User: What surface does this antibody Fv cover on its target, a UPF0033 domain-containing protein from Betaproteobacteria?

Target sequence: MSEPHSDETLDVIGLNCPMPILRAKKALAAMEAGKILKVLATDKNAPDDFAAFCRQTGHQLLQVHNGEDGVMQMWVKHR

Starting design: VH: DVQLQESGPGLVKPSQSLSLTCSVTGYSIFSGYVWSWIRQFPGNKLEWMGYILNERITRFNPSLKSRFSITRDTSKNQFFLKLNSVTTEDTATYYCTRRGIHQRYNIFWGQGTSVTVSS VL: DIQLTQTTSSLSASLGDRVTISCRASQDIDGFLNWYQQKPDGTVKLLIYYASRLASGVPSRFTASGSGRDYSLAISNLEQEDIATYFCQQVENTPLTFGGGTKLEIK

Co-folded model of the target and the binder:
């Protein structure tokens, strides 16, 4: 199974809390409802932070993939 | 210490594909690094072409994505660019670079290889 | 895409001088700007990362500052080895982009 579809990609590799969430919030604000943002992150806290962010905003965290190189991929669907 | 060296043809005809190799010495290609191609046009303009982290994670400049790919061969300690359907506008010096996954700056650069696209 | 403008494409100065090279971004890049030196033979070296942080092995006569959209690199006490082209690069968002370069010549 290949990765989920995404409409935009946000590269926050090398950025730490709170930057990944702040950048994702900005990116999602420029996207239409139902569109999917793929996030590339290296902050170990990112999966938990994005889960909380999605709960608070109504966005949907579709999938988290913890990569072998310390890079995580997350797919966030705009509410 | 880590050294990067670009290699490939110096002359390519329009409509053909350009293939370049970046050879890495002094260290092995493995997890934790981001490998990039950057090119410099006549007149000095630099363009970030893209990077490969692994086979699942690549990012390309949107201006190139349909023509451009990056691959790697960890057993040969090399990564590659392929640029299809070249035109004279692809004439440039091509650089390969490395950065760590926690950095957004490139310390290690190859020396560059000059490519001319001409009939 | 984020565009970077180095309004001065070429500078001529004397040994011992101080020069300043400017870089302006088309939008706020939050200090995510690097400076590179390219020698005449084409070799490239990182000078400054994240607006103001001096890279290892770079002489302290190189300094940099800036925030938001406006950034600068200063070189004090110019030496012959400083003959090069200087590029800014934003790393706020992909595609990563470079300024047009500022070529420094010493009289």
């Amino acid at each position: 199974m290949s990765e989920p579809h995404s409409d935009e990609t946000l590269d926050v590799i090398g950025l730490n809390c709170p930057m990944p969430i702040l950048r994702a919030k900005k990116a999602l604000a420029a996207m239409e409802a139902g569109k999917i943002l793929k996030v590339l992150a290296t902050d170990k806290n990112a999966p938990d932070d994005f889960a909380a962010f999605c709960r608070q905003t109504g966005h949907q965290l579709l999938q988290v993939h913890n990569g072998e190189d310390g890079v995580m991929q997350m797919w966030v669907k705009h509410r | 210490d880590v050294q990067l060296q670009e290699s490939g043809p110096g002359l390519v005809k329009p409509s053909q594909s350009l293939s370049l190799t970046c050879s890495v010495t002094g260290y092995s290609i493995f997890s934790g690094y981001v490998w990039s191609w950057i090119r410099q046009f006549p007149g000095n303009k630099l363009e970030w072409m893209g990077y490969i982290l692994n086979e699942r994670i690549t990012r390309f400049n949107p201006s190139l994505k349909s023509r451009f790919s990056i691959t790697r061969d960890t057993s040969k300690n090399q990564f590659f660019l392929k640029l299809n359907s070249v035109t004279t506008e692809d004439t440039a010096t091509y650089y390969c670079t490395r950065r760590g996954i926690h950095q957004r700056y490139n310390i290690f650069w190859g020396q560059g290889t000059s490519v001319t696209v001409s009939s | 895409d984020i565009q970077l403008t180095q309004t001065t494409s070429s500078l001529s100065a004397s040994l011992g001088d101080r020069v300043t090279i400017s870089c302006r971004a088309s939008q706020d890049i939050d200090g995510f700007l690097n400076w590179y030196q390219q020698k005449p033979d084409g070799t490239v070296k990182l000078l400054i990362y994240y607006a103001s942080r001096l890279a290892s092995g770079v002489p302290s006569r190189f300094t940099a500052s800036g925030s938001g959209r406006d950034y600068s690199l200063a070189i004090s006490n110019l030496e012959q080895e400083d003959i090069a082209t200087y590029f800014c690069q934003q790393v706020e968002n992909t595609p990563l982009t470079f300024g047009g370069g500022t070529k420094l010549e010493i009289k």

Expert: It covers a strand face bearing Thr9, Asp11, Leu40 and Val71, loops around Gly14, Leu15 and Asp69, and a helix presenting Met19 and Arg23. Binder residues are marked HC or LC, for heavy or light chain, and unmarked residues are the target's. Numbering is sequential along each chain. All structures and outcomes here are computed predictions, not assay results.

User: How does the candidate HC Y51Q + LC F32V fare?

Expert: It is computed to be unfavorable. In the start, HC Tyr51 hydrogen-bonds to Asp11, and LC Phe32 rests against Leu15 and Met19. Both rings go, and the candidate has no reliable placement, so either replacement could be responsible. The start remains the working design.

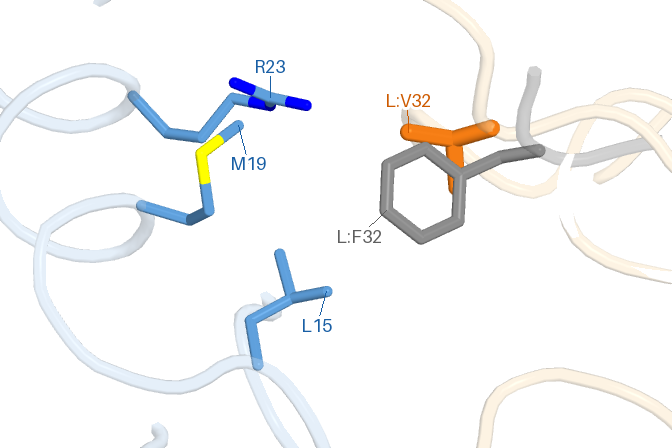
LC F32V is shown near Leu15, Met19 and Arg23, with the old side chain gray, the new one orange and target residues blue. These views use one predicted model apiece and draw its polar contacts as dashes; a bond that most other predictions lack is treated as absent in the text.

User: What about HC N54S?

Expert: This replacement is also predicted to be damaging. HC Asn54 lies against Asp69 and hydrogen-bonds to it. Serine may be too short to keep that bond, though the pose is too uncertain to tell.

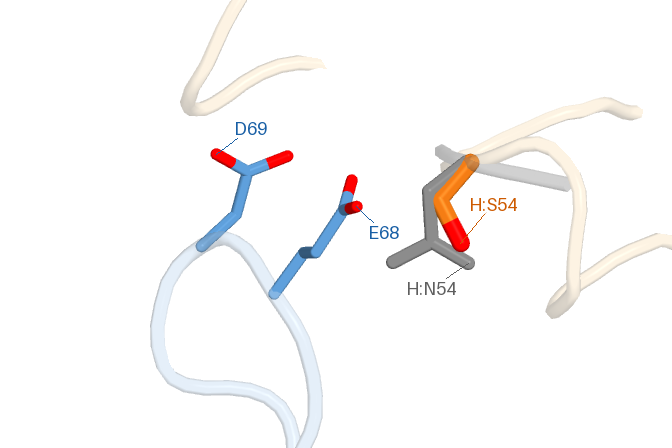
HC N54S is shown with Glu68 and Asp69.

User: And HC L53R + HC R59G?

Expert: The pair is computed to be strongly unfavorable. HC Leu53 contacts Asp69 and Val71, while HC Arg59 lies over Thr9 and Leu40. No dependable pose emerges. Putting charge beside Val71 and stripping the cover from Leu40 are both plausible costs.

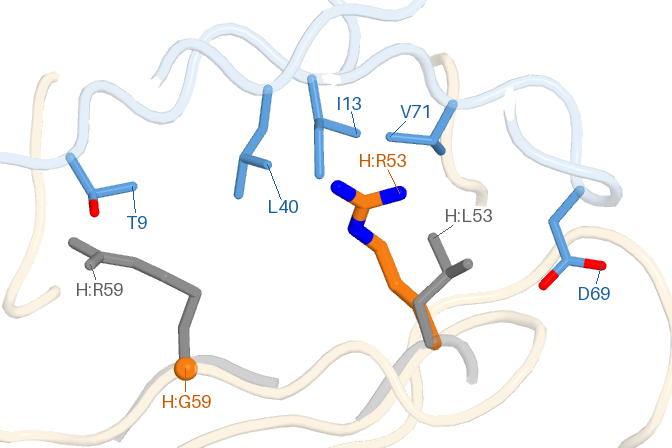
HC L53R + HC R59G is overlaid on the earlier pose, with Thr9, Ile13, Leu40, Asp69 and Val71.

User: What happens with HC S31R + HC Y51N?

Expert: They are predicted to be very damaging. HC Ser31, which touches Asp69, becomes much bulkier, and asparagine may fall short of Asp11 where HC Tyr51 reaches it. The binder's placement is uncertain, and the two effects cannot be separated.

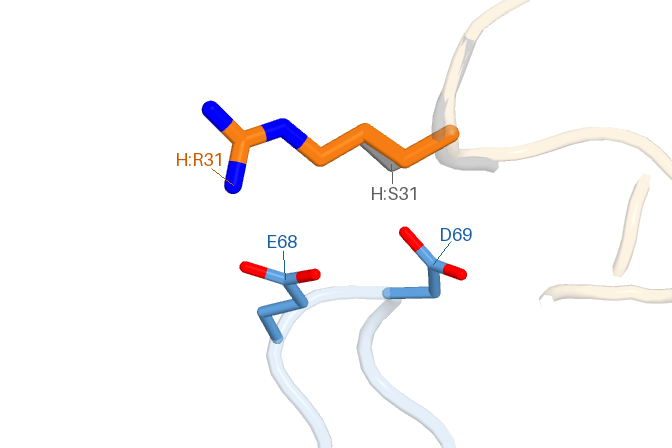
HC S31R is shown beside Glu68 and Asp69.

User: How about HC R59S + HC R99E?

Expert: This candidate is computed to be highly unfavorable, with no trustworthy pose. Serine offers little to Thr9 and Leu40 compared with HC Arg59. HC Arg99 only grazes Asp11 and Ile13, but glutamate there could repel Asp11.

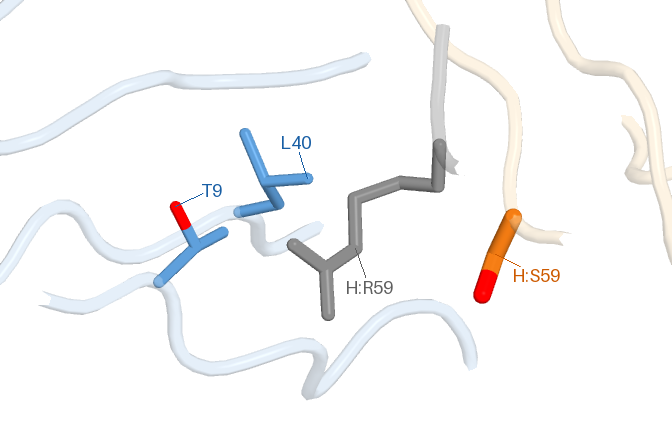
HC R59S is shown with Thr9 and Leu40.

User: What does HC R59M do?

Expert: It is predicted to be advantageous. HC Met59 keeps the Thr9 contact, HC Ile57 takes over against Leu40, and HC Tyr51 settles against Asp11. A long, uncharged side chain probably suits this largely nonpolar patch better than arginine. The replacement enters the working design.

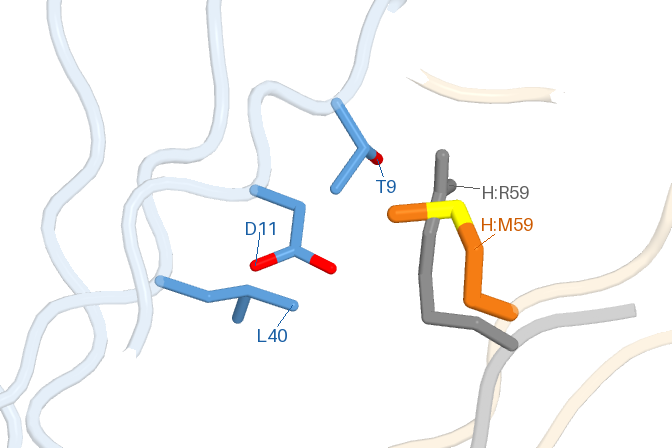
HC R59M is shown with Thr9, Asp11 and Leu40.

User: What follows from HC Y51D + LC D30S?

Expert: Together they are computed to be strongly unfavorable, and the pose is unresolved. LC Asp30 now only skims Nothing but Met19 and Arg23, whereas HC Tyr51 hydrogen-bonds to Asp11. Facing that carboxylate with another is a likely problem, although it is not isolated here.

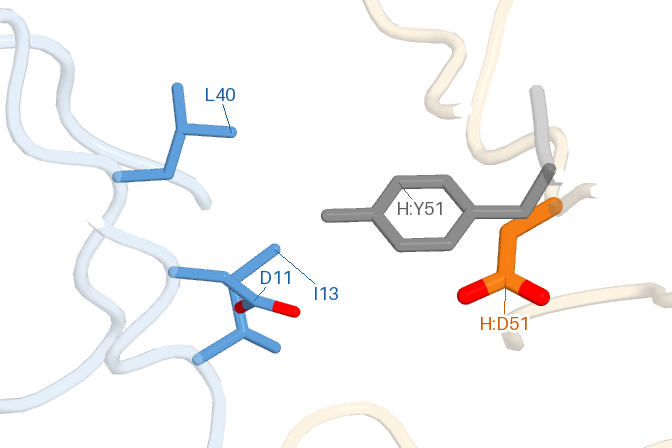
HC Y51D is shown with Asp11, Ile13 and Leu40.

User: And HC R104H + LC D30E?

Expert: The combination is predicted to be severely damaging. HC Arg104 forms a salt bridge with Asp11, hydrogen-bonds to the backbone of Asp11 and Ile13, and leans on Leu15. Histidine, shorter and mostly neutral, probably cannot do all this. LC Glu30 keeps its predecessor's charge, but without a reliable pose its role is unknown.

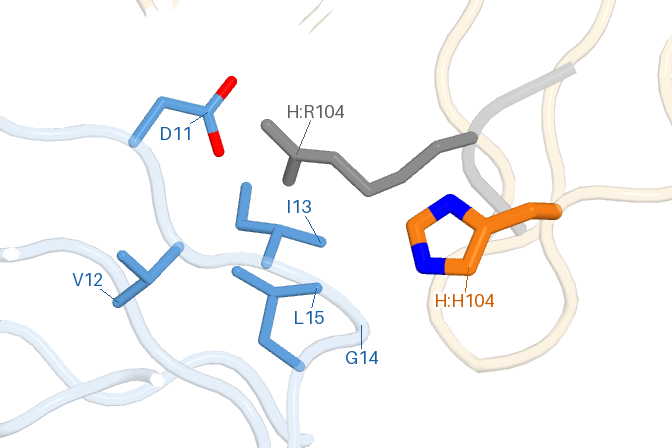
HC R104H is shown with Asp11, Val12, Ile13, Gly14 and Leu15.

User: What about HC M59P?

Expert: Proline is computed to be markedly unfavorable. It gives up methionine's Thr9 contact and merely brushes Leu40. Contacts appear elsewhere, including a hydrogen bond from HC Arg56 to His65, but HC Ile101 loses its backbone bond with Gly14. The short, rigid residue may shift how the heavy chain sits.

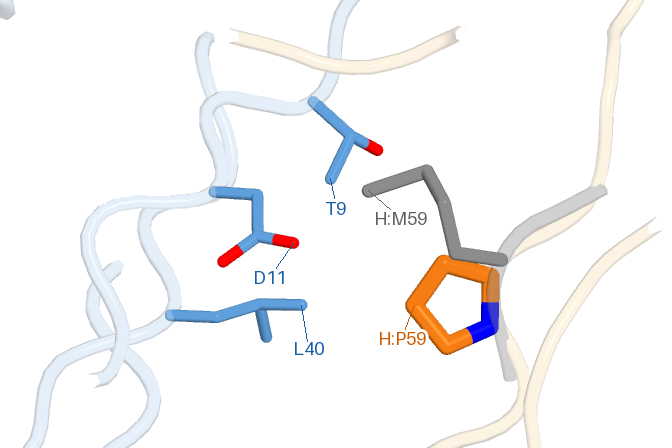
HC M59P is shown with Thr9, Asp11 and Leu40.

User: How does HC R56M + HC R104F fare?

Expert: It is predicted to be very damaging, and no convincing placement appears. HC Arg56 has only glancing contacts, His65 and Gln73 among them. Phenylalanine cannot supply the charge or hydrogen bonds of HC Arg104, making it the likelier cause.

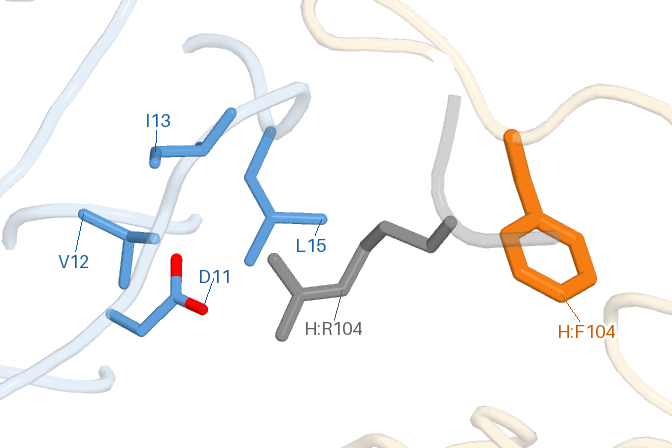
HC R104F is shown with Asp11, Val12, Ile13 and Leu15.

User: And HC R104L + LC F32L?

Expert: This pair is computed to be strongly unfavorable. Both leucines keep contact with Leu15, and LC Leu32 also reaches Arg23. However, arginine's salt bridge and hydrogen bonds around Asp11 vanish. New contacts from HC Ile101 to Ile13 and Thr42 apparently do not compensate.

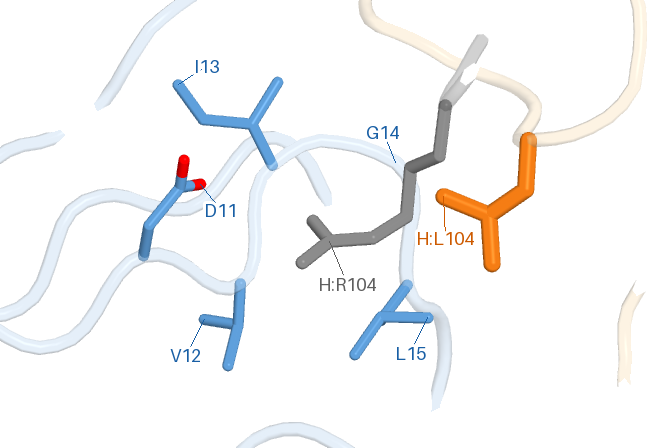
HC R104L is shown with Asp11, Val12, Ile13, Gly14 and Leu15.

User: What comes of HC H102K + LC D30Y?

Expert: The candidate is predicted to be advantageous and becomes the working design. HC Lys102 fits against Gly14 and Thr42, which histidine hardly reaches, while LC Tyr30 finds no lasting partner. LC Glu92 gains a backbone hydrogen bond with Arg23. Yet the bonds from HC Asn54 to Asp69 and HC Ile101 to Gly14 disappear, and HC Arg104 nears the like-charged Arg23. These mixed changes do not fully explain the gain, and neither replacement can be credited alone.

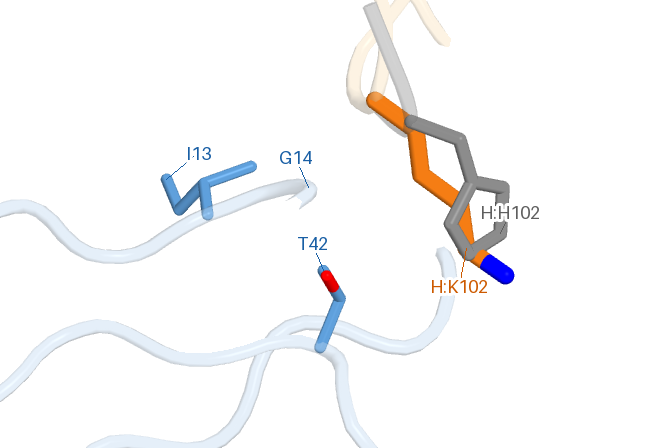
HC H102K is shown with Ile13, Gly14 and Thr42.

User: What about LC E92W + LC N93E?

Expert: They are computed to be favorable, and both are carried forward. LC Trp92 gives up glutamate's salt bridge with Arg23 but keeps the backbone hydrogen bond and spreads across Met19, Leu22 and Arg23. LC Glu93 forms salt bridges with Arg23 and Lys26, where asparagine only hydrogen-bonds to Arg23. LC Gln27 also gains a bond to Lys26. Moving the acid along seems to let the loop match both the nonpolar and basic parts of the helix.

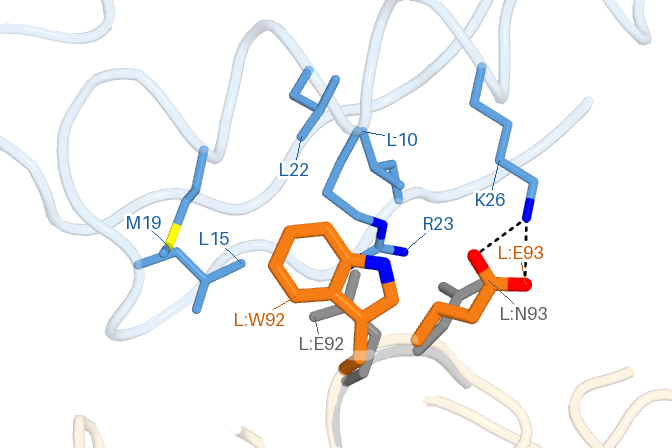
LC E92W + LC N93E is shown with Leu10, Leu15, Met19, Leu22, Arg23 and Lys26.

User: How does HC L53N do?

Expert: It is predicted to be damaging. HC Leu53 now sits only loosely by Asp69 and Val71, and asparagine holds no consistent contact. HC Lys102 loses Gly14, although HC Glu55 gains contacts with Gly67 and Glu68. Leucine may help position the loops, but the contacts leave the cause unclear.

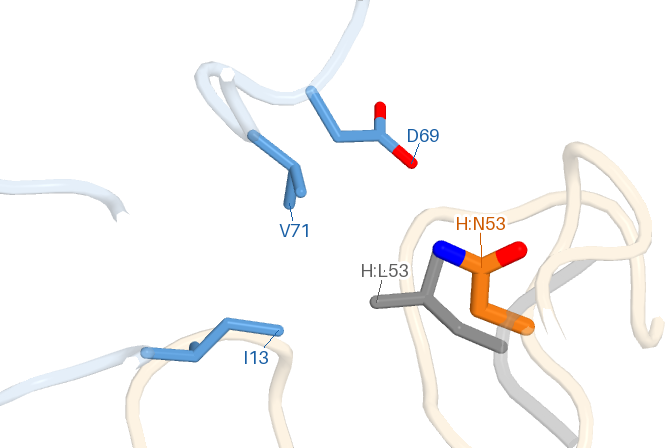
HC L53N is shown with Ile13, Asp69 and Val71.

User: And HC I101L + LC W92L?

Expert: The pair is predicted to be tolerated, with essentially no change, so the working design stays. HC Leu101 trades isoleucine's Asp69 contact for Ile13, Thr42 and Val71, and HC Asn54 regains its bond to Asp69. LC Leu92 touches only Arg23, losing tryptophan's wider coverage and backbone bond. Gains and losses may cancel.

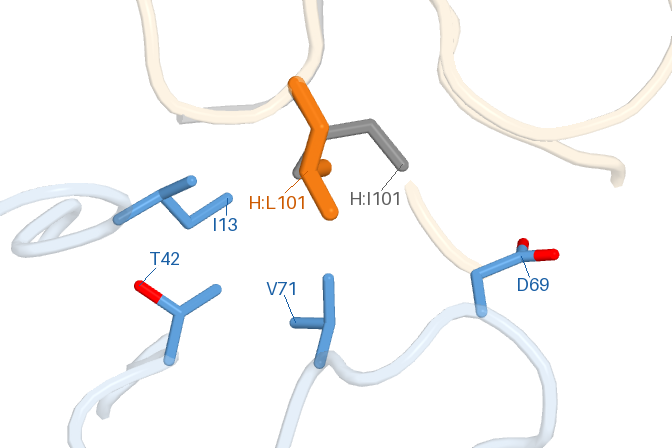
HC I101L is shown with Ile13, Thr42, Asp69 and Val71.

User: What does HC R104Y do?

Expert: Tyrosine is computed to be highly unfavorable. It keeps none of arginine's contacts with Asp11, Ile13 or Leu15, and LC Phe32 loses Met19. As a lone replacement, it suggests that arginine's network matters much more than any repulsion from Arg23.

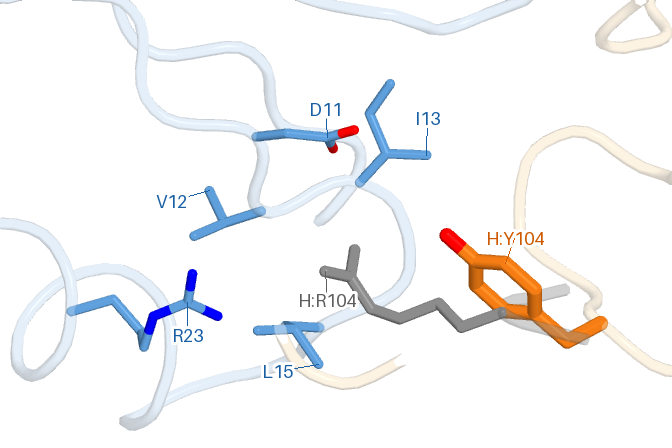
HC R104Y is shown with Asp11, Val12, Ile13, Leu15 and Arg23.

User: Which design is best overall?

Expert: The one carrying HC R59M + HC H102K + LC D30Y + LC E92W + LC N93E. It is computed to be far more favorable than the start, with a confidently modelled interface in which LC Tyr30 touches Leu22.

Final design: VH: DVQLQESGPGLVKPSQSLSLTCSVTGYSIFSGYVWSWIRQFPGNKLEWMGYILNERITMFNPSLKSRFSITRDTSKNQFFLKLNSVTTEDTATYYCTRRGIKQRYNIFWGQGTSVTVSS VL: DIQLTQTTSSLSASLGDRVTISCRASQDIYGFLNWYQQKPDGTVKLLIYYASRLASGVPSRFTASGSGRDYSLAISNLEQEDIATYFCQQVWETPLTFGGGTKLEIK

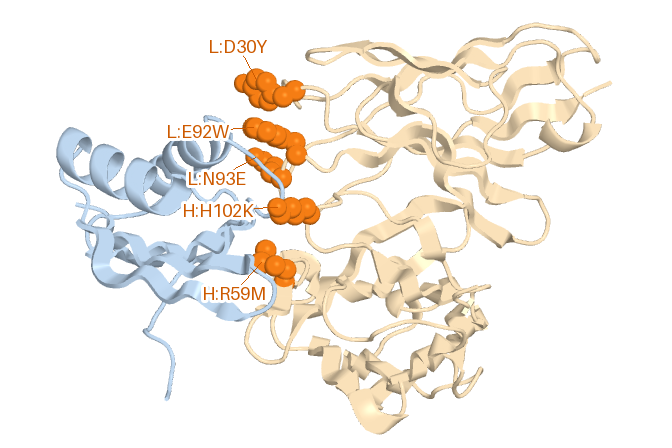
The whole final complex has the target pale blue, the binder pale orange and side chains differing from the start as orange spheres.

User: What does this target want from a binder?

Expert: The predictions favor arginine at HC 104, pairing with Asp11 and the neighboring backbone, alongside HC Tyr51. Over Thr9 and Leu40 they favor a long, uncharged residue such as HC Met59, with HC Ile57 against Val71. The best design also lays HC Lys102 against Gly14 and Thr42. On the helix side, it covers Leu15, Met19 and Leu22 with aromatics such as LC Phe32 and LC Trp92, and meets Arg23 and Lys26 with acidic LC Glu93.

The predictions argue against replacing HC Arg104, proline at HC 59, asparagine at HC 53 and serine at HC 54. Acids facing Asp11 and the loss of HC Tyr51 or LC Phe32 also look risky, though that evidence comes only from paired replacements.